# Reading side-chain swaps in a minibinder for a CheW-like protein

The starting design is a 67-residue minibinder that lays a strand and a helix against a CheW-like domain-containing protein from Pseudomonadota.

Target: MDQGKETMVRQLITFQVGAQCLGVDIMATREIRAWAPTTPLPHAAAYVRGVVNLRGTVLPVIDLSARLGWGDTDPSARHVIMVLQIGDRPHGLIVDAVNDIASIDENDVQPPPPIGMNADDELLDGITSVDGQMVMILNLERLARDFGEIEVAPLAA

Starting binder: RPAVRLSRPDGAELAAGDVSRLLAENSVGFDALYERLVFDPDDPDFSPDVAREFLRFWNRVLEARRQ

Here is the predicted structure of the unmutated complex.
């Protein structure tokens, strides 16, 4: 006797980057704040805007639009930093806005579409609809591989 | 310490009951300087519903600051 598929509910926090709506698991989210200036990090990839010191912890701040191949952000006080646990440490992602927290059924997640001509397809886990809005789910495990090589030790020392 | 926190630059935190009341009143209160929304999702008291309510308030504060 075949049983129906189990419902697998997840909580996503959704946010805006340019014209695109993205999401990550709420369990990875640590802090949301208005953008603040960063200290430049020498020799880092172009999408690494620098570092910030958050109450004694130095963490990298990433221009997510630039990482996705969607163009550089010119950040201002209207932008937001999302602090997410990515791999073994927190990272700040510059985004345009944080939208909502929504429940999704993991069984409704579809394979991601190709992300433009200049973007790595492995950067997304999938795509789903939330209240009629398409939400692209970031692959935090994939980002952890890229971001794990960012060396902040020279600034901390 | 609550699992969802909203704080000012000076470290003062908004109480959860005040967030619900201000949302119901369509208000941000007298001081719209709340800057940091902090989640502790590993806390057994963490609630996505509370986090959603605080995020809605945080966005209202941002919009009020933009005029």
């Amino acid at each position: 006797m075949d049983q129906g598929k189990e419902t697998m509910v997840r909580q996503l926090i959704t946010f805006q980057v340019g014209a695109q709506c993205l999401g990550v698991d709420i369990m990875a989210t640590r802090e949301i704040r208005a953008w603040a200036p960063t200290t430049p990090l020498p020799h880092a990839a172009a999408y690494v805007r620098g570092v910030v010191n958050l109450r004694g912890t130095v963490l990298p701040v990433i221009d997510l639009s630039a990482r996705l191949g969607w163009g550089d952000t010119d950040p201002s006080a209207r932008h937001v930093i999302m602090v997410l646990q990515i791999g073994d440490r927190p990272h700040g992602l510059i985004v345009d806005a944080v939208n909502d927290i929504a429940s999704i059924d993991e069984n409704d997640v579809q394979p991601p579409p190709p992300i433009g001509m200049n973007a790595d397809d492995e950067l997304l886990d999938g795509i789903t609809s939330v209240d009629g809005q398409m939400v692209m789910i970031l692959n935090l495990e994939r980002l952890a591989r890229d971001f794990g090589e960012i060396e902040v030790a020279p600034l901390a020392a | 310490r609550p699992a969802v926190r909203l704080s000012r630059p000076d470290g003062a935190e908004l109480a959860a009951g005040d967030v619900s009341r201000l949302l119901a009143e369509n208000s941000v209160g007298f001081d719209a300087l709340y800057e940091r929304l902090v989640f502790d999702p590993d806390d057994p008291d963490f609630s996505p519903d509370v986090a959603r309510e605080f995020l809605r308030f945080w966005n209202r504060v941002l919009e009020a600051r933009r005029q």

The binder's second strand pairs with a target strand, L37 and F39 making backbone hydrogen bonds to target I32 and R30. In the following loop, P41 and F46 rest on target M27 and I26. The second helix runs from target Q11, past I101, to R78.

All structures and outcomes here are computed, and none has been tested by experiment. Each candidate is compared with the baseline, the best design so far. Residues belong to the binder unless marked as the target's.

## D18→E, P48→V, E53→I, W58→F

On the second helix, P48 touches target Q11, and W58 lies against target I32, R33 and V80. D18 and E53 have no steady contacts. What do these swaps do?

Prediction: Affinity is higher in the model, and this becomes the baseline. V48 still meets target Q11, while F58 gives up target V80. L55 gains target I13, and R56 forms a salt bridge with target D100. The smaller ring may let the helix settle differently, though no swap is isolated.

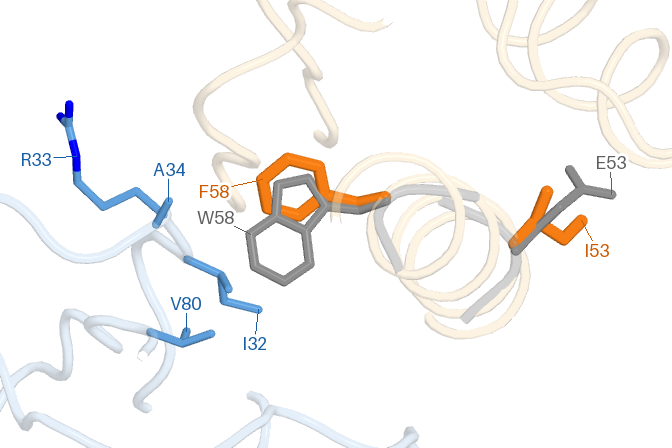
W58→F and E53→I with target I32, R33, A34 and V80; old side chains are gray, new ones orange and target residues blue. Throughout, dashed lines are the polar contacts of just the one model drawn; only those that persist from model to model count as bonds in the text.

## E35→Q, R36→Q, P41→Q, F46→M

E35 pairs with target R33, R36 touches target E31 and R55, P41 meets target M27 and R30, and F46 covers target I26. How do neutral, flexible replacements fare?

Prediction: Modelled affinity is far lower. Q35 and Q36 only graze the target and M46 loses contact, although Q41 bonds to the backbone of target T29. Lost charge pairing and aromatic packing probably outweigh that gain.

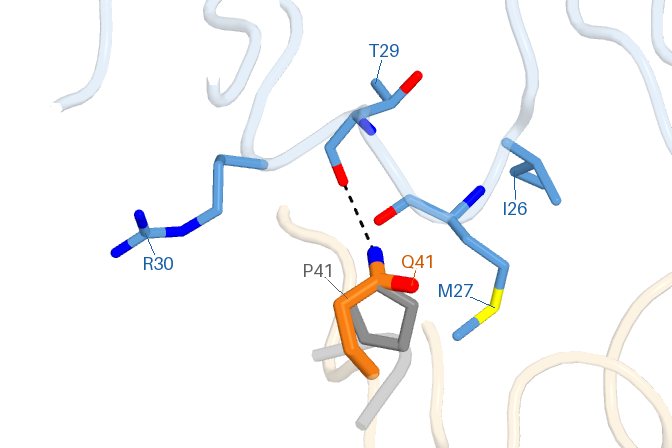
P41→Q with target I26, M27, T29 and R30.

## F39→Y, P41→F, F46→A, L62→A

F39 nestles among target I26, T29, I32 and I101. P41 meets target M27 and R30, F46 touches target I26, and L62 brushes target A34 and V80. What follows from redistributing their bulk?

Prediction: Computed affinity is much lower. The pose shifts: F41 takes over much of F39's site, and Y39 takes L37's backbone bond to target I32. The strand seems to slip into a less favorable register.

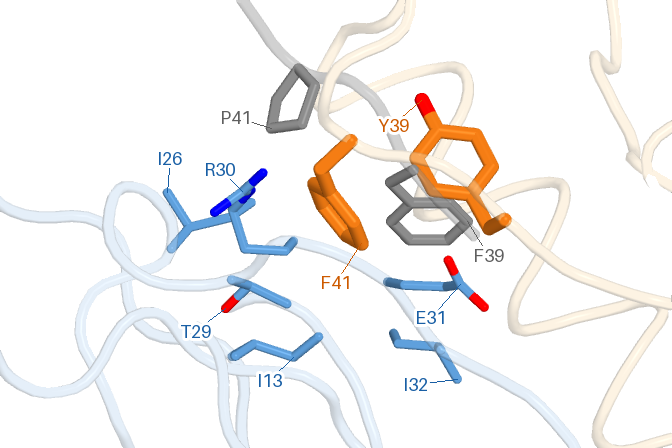
P41→F and F39→Y near target I26, T29, R30 and I32, with the old binder laid onto the new pose.

## A12→T

Loop residue A12 has no lasting contact with the target. Does threonine matter here?

Prediction: Expected affinity is essentially unchanged, so the baseline stays. T12 makes no steady contact either.

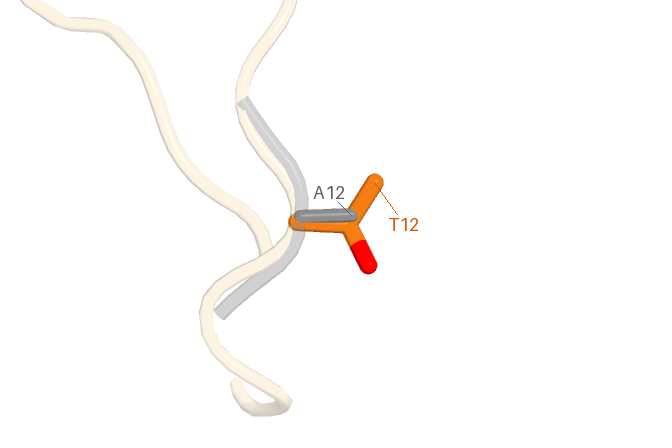
A12→T, with no target residue close enough to draw.

## P41→I, R52→N, L55→A, R66→A

P41 touches target M27 and R30, R52 bonds to the backbone of target I101, L55 covers target I13, V98, D100 and I101, and R66 leans on target R78. What happens when all four change?

Prediction: Modelled affinity is far lower, and the binder cannot be placed reliably. Shortening three helix side chains plausibly removes much of its grip.

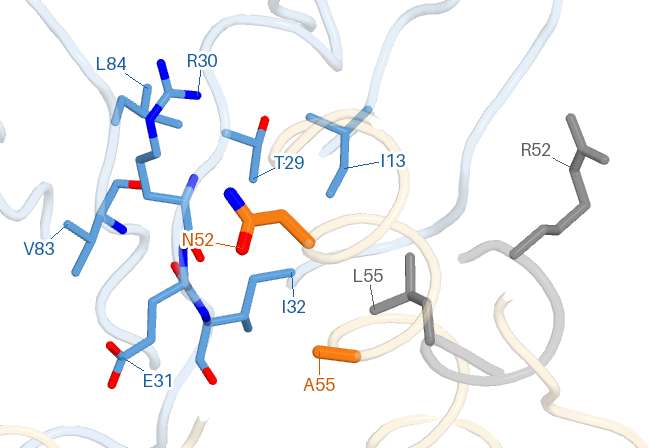
L55→A and R52→N, laid onto the earlier design's pose, with target I13, T29, R30, E31 and I32.

## L6→V, E13→A, L33→G, E35→D

Of these, only E35 holds the target, through a salt bridge to target R33. How does a candidate with four smaller residues compare?

Prediction: It has higher computed affinity and becomes the baseline. D35 scarcely reaches target R33, but R36 now pairs with target E31, and L62 settles on target A34. These gains may outweigh the lost bridge and F39's lost contact with target I32.

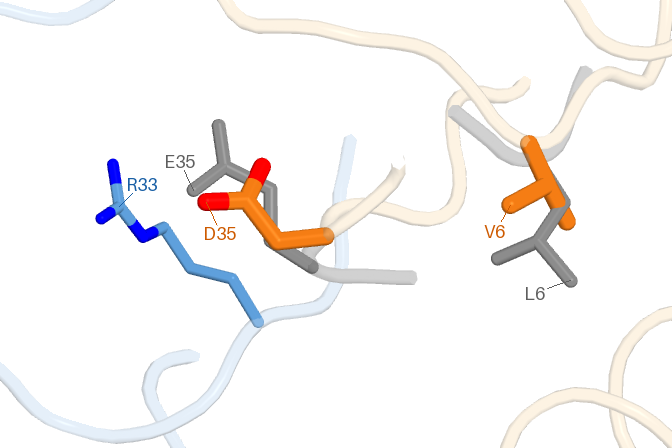
E35→D and L6→V with target R33.

## A12→T on the new baseline

A12 still lacks a steady contact, but its neighbor is now alanine. What does threonine do in this setting?

Prediction: Expected affinity is higher, and the swap is carried forward. T12 stays off the target, while E63 gains a salt bridge with target R78 and F58 leaves target R33. The effect appears indirect and dependent on the surrounding sequence.

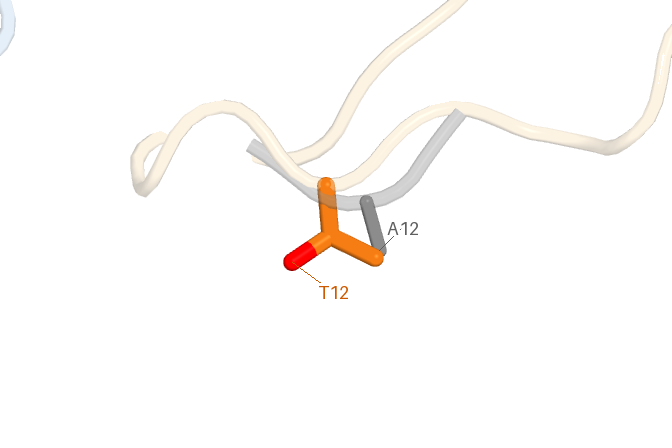
A12→T, with no target residue within drawing range.

## D10→W

Loop residue D10 grazes target R55. What comes of trading its charge for a large ring?

Prediction: Affinity is computed to be much lower. W10 finds no steady partner, and R36, L37 and P41 lose packing against target E31, I32 and R30, respectively. The loop may help position the binding strand.

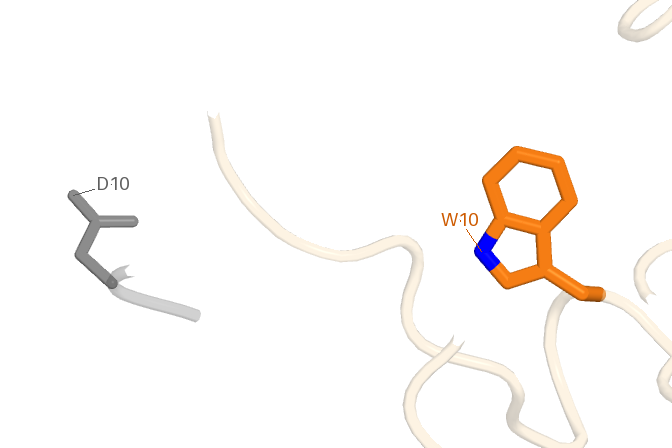
D10→W, with the old binder laid onto the new pose and no target residue near enough to draw.

## L22→Y, D35→N, F39→L, E63→A

L22 has no steady contact, D35 brushes target R33, F39 fits against target I26, T29 and I101, and E63 pairs with target R78. Which way does this candidate go?

Prediction: Modelled affinity ends up far lower. L39 keeps its backbone bond but loses target I26 and I101, and A63 cannot form a salt bridge. A new backbone bond from N35 to target A34 apparently cannot compensate.

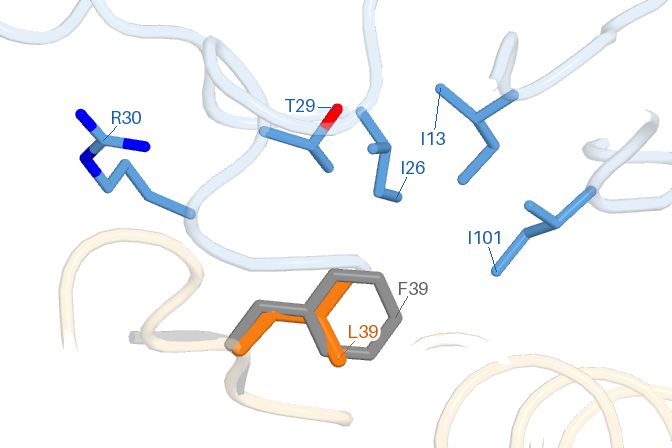
F39→L with target I13, I26, T29, R30 and I101.

## F39→L, A51→M, R52→L, L55→I

F39, R52 and L55 all press on target I101, which A51 only skims, and R52 also bonds to its backbone. How does an all-aliphatic set compare?

Prediction: Expected affinity is lower. M51 reaches target I101, but L39 loses it, L52 lacks the hydrogen bond, and I55 loses target I13 and D100. The salt bridges of R56 and E63 also go, suggesting that hydrophobicity cannot replace shape and polar pairing.

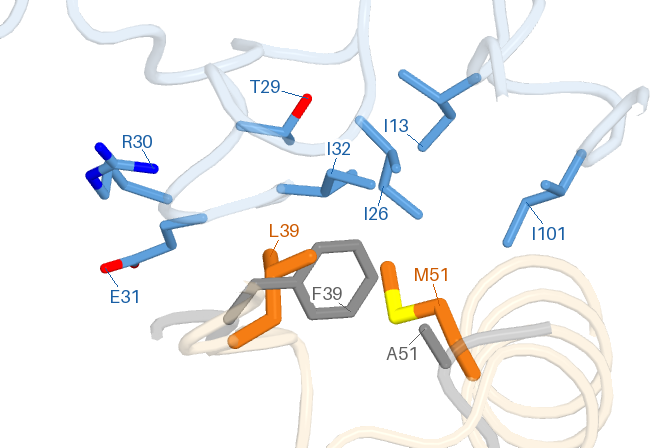
F39→L and A51→M with target I26, T29, R30 and I101.

## L37→I, A51→M, E63→G, R66→W

L37 lies on target I32, and A51 skims target I101. E63 pairs with target R78, whose backbone accepts a hydrogen bond from R66. What do the replacements bring?

Prediction: They give much lower computed affinity. M51 meets target I101 and W66 rests on target R78, but both polar links to that arginine vanish. I37 keeps only its backbone bond, and glycine may also loosen the helix.

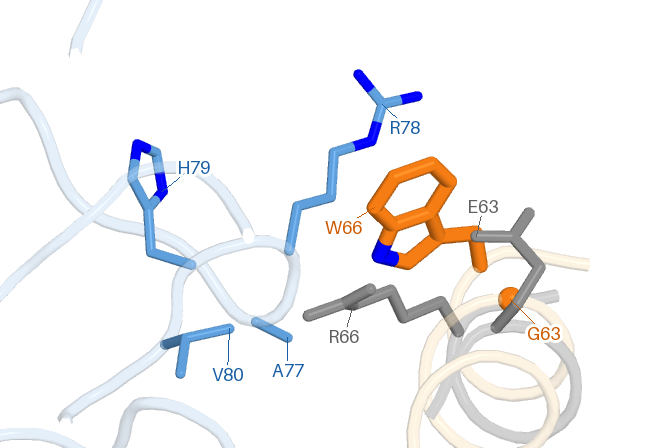
R66→W and E63→G with target A77, R78, H79 and V80.

## R36→K

R36 forms a salt bridge with target E31 while lying against the positive target R33. What changes with lysine?

Prediction: Modelled affinity is lower. K36 touches target E31 without the bridge and sits near the positive target R55, while E63 loses its own bridge. Arginine's longer reach and broad charged tip probably suit this site better.

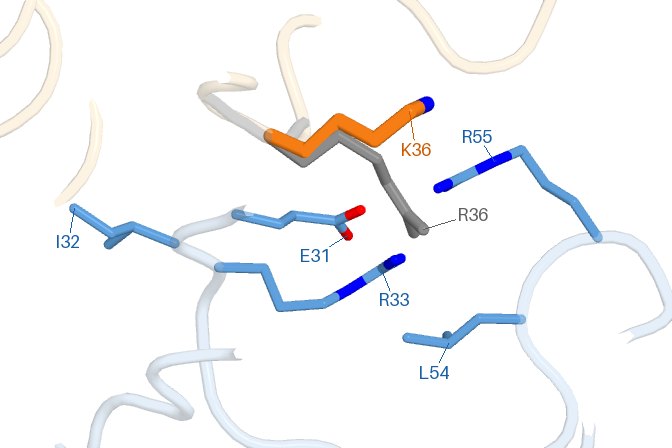
R36→K with target E31, I32, R33, L54 and R55.

## F39→M, V48→F, A51→L, E63→R

F39 contacts target I26, T29 and I101, V48 meets target Q11, A51 skims target I101, and E63 pairs with target R78. What results from moving bulk to the helix and reversing a charge?

Prediction: Affinity comes out lower in the model. F48 and L51 reach target I26, but M39 and F46 lose it. R63 cannot pair with another arginine, which likely adds to the cost.

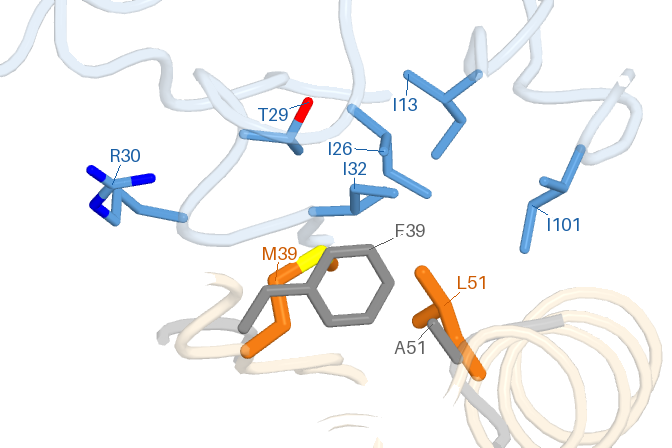
F39→M and A51→L with target I26, T29, R30, I32 and I101.

## P9→I, L37→Y, V38→T, R52→L

P9 grazes target R55, L37 and V38 rest on target I32 and E31, and R52 bonds to the backbone of target I101. How does this combination do?

Prediction: Its expected affinity is far lower. Y37 and T38 preserve their contacts, but L52 loses the hydrogen bond, and F39 and L55 lose target I101 and I13. These losses may only partly explain so large a drop.

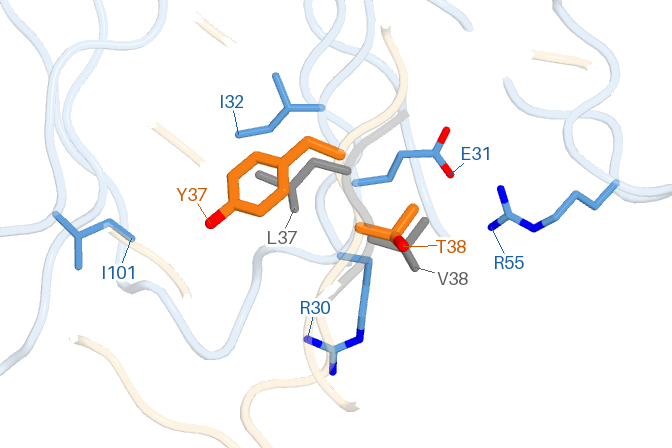
L37→Y and V38→T with target R30, E31, I32, R55 and I101.

## L37→I, R56→W, L62→Q, E63→K

L37 and L62 touch target I32 and A34, while R56 and E63 pair with target D100 and R78. What is the net effect of replacing them?

Prediction: Computed affinity is much lower. Q62 bonds to the backbone of target A77, R78 and H79, but both salt bridges and the packing at position 37 disappear. The new hydrogen bonds seem a poor exchange.

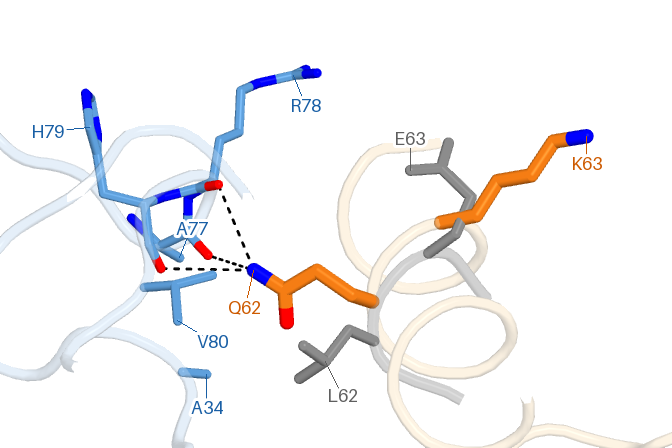
L62→Q and E63→K with target A34, A77, R78, H79 and V80.

## G11→D

Loop residue G11 lightly touches target R55. What does a negative charge do here?

Prediction: The swap leaves modelled affinity lower. D11 forms no salt bridge with target R55, and E63 loses its bridge to target R78. Removing glycine may strain the loop, though the local contacts give no explanation.

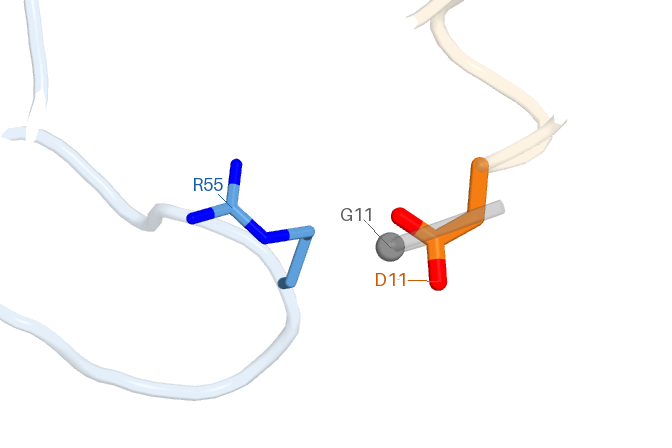
G11→D with target R55.

## What this target wants

The best design comes from the second A12→T candidate, with far higher predicted affinity than the start and a confidently modelled interface. It also carries L6→V, E13→A, D18→E, L33→G, E35→D, P48→V, E53→I and W58→F.

Final binder: RPAVRVSRPDGTALAAGEVSRLLAENSVGFDAGYDRLVFDPDDPDFSVDVARIFLRFFNRVLEARRQ

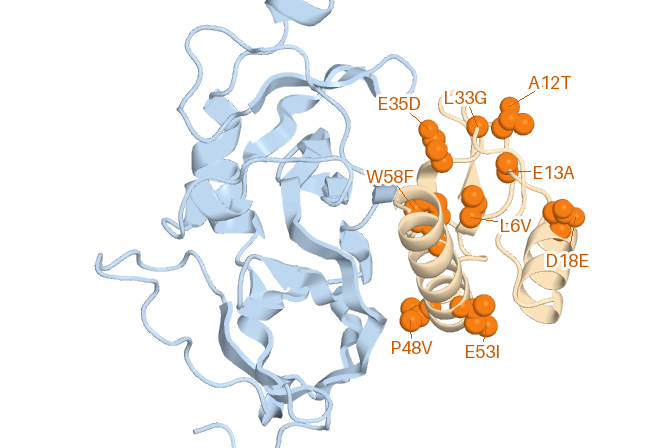
The final complex, with the target pale blue, the binder pale orange and side chains that differ from the start as orange spheres.

The predictions favor a strand paired with target R30 and I32, carrying arginine at 36 for target E31, leucine at 37, and phenylalanine at 39 between target I26 and I101. P41, F46, L55, F58 and L62 extend the nonpolar contact. Along the helix, they favor R56 and E63 opposite target D100 and R78, with R52, N59 and R66 donating hydrogen bonds to the target's backbone.

They disfavor lysine at 36, tryptophan at 10 and aspartate at 11, each tested alone. Candidates that replace F39, alter L55 or remove the helix's polar links also have lower predicted affinity, although that evidence comes from combined swaps.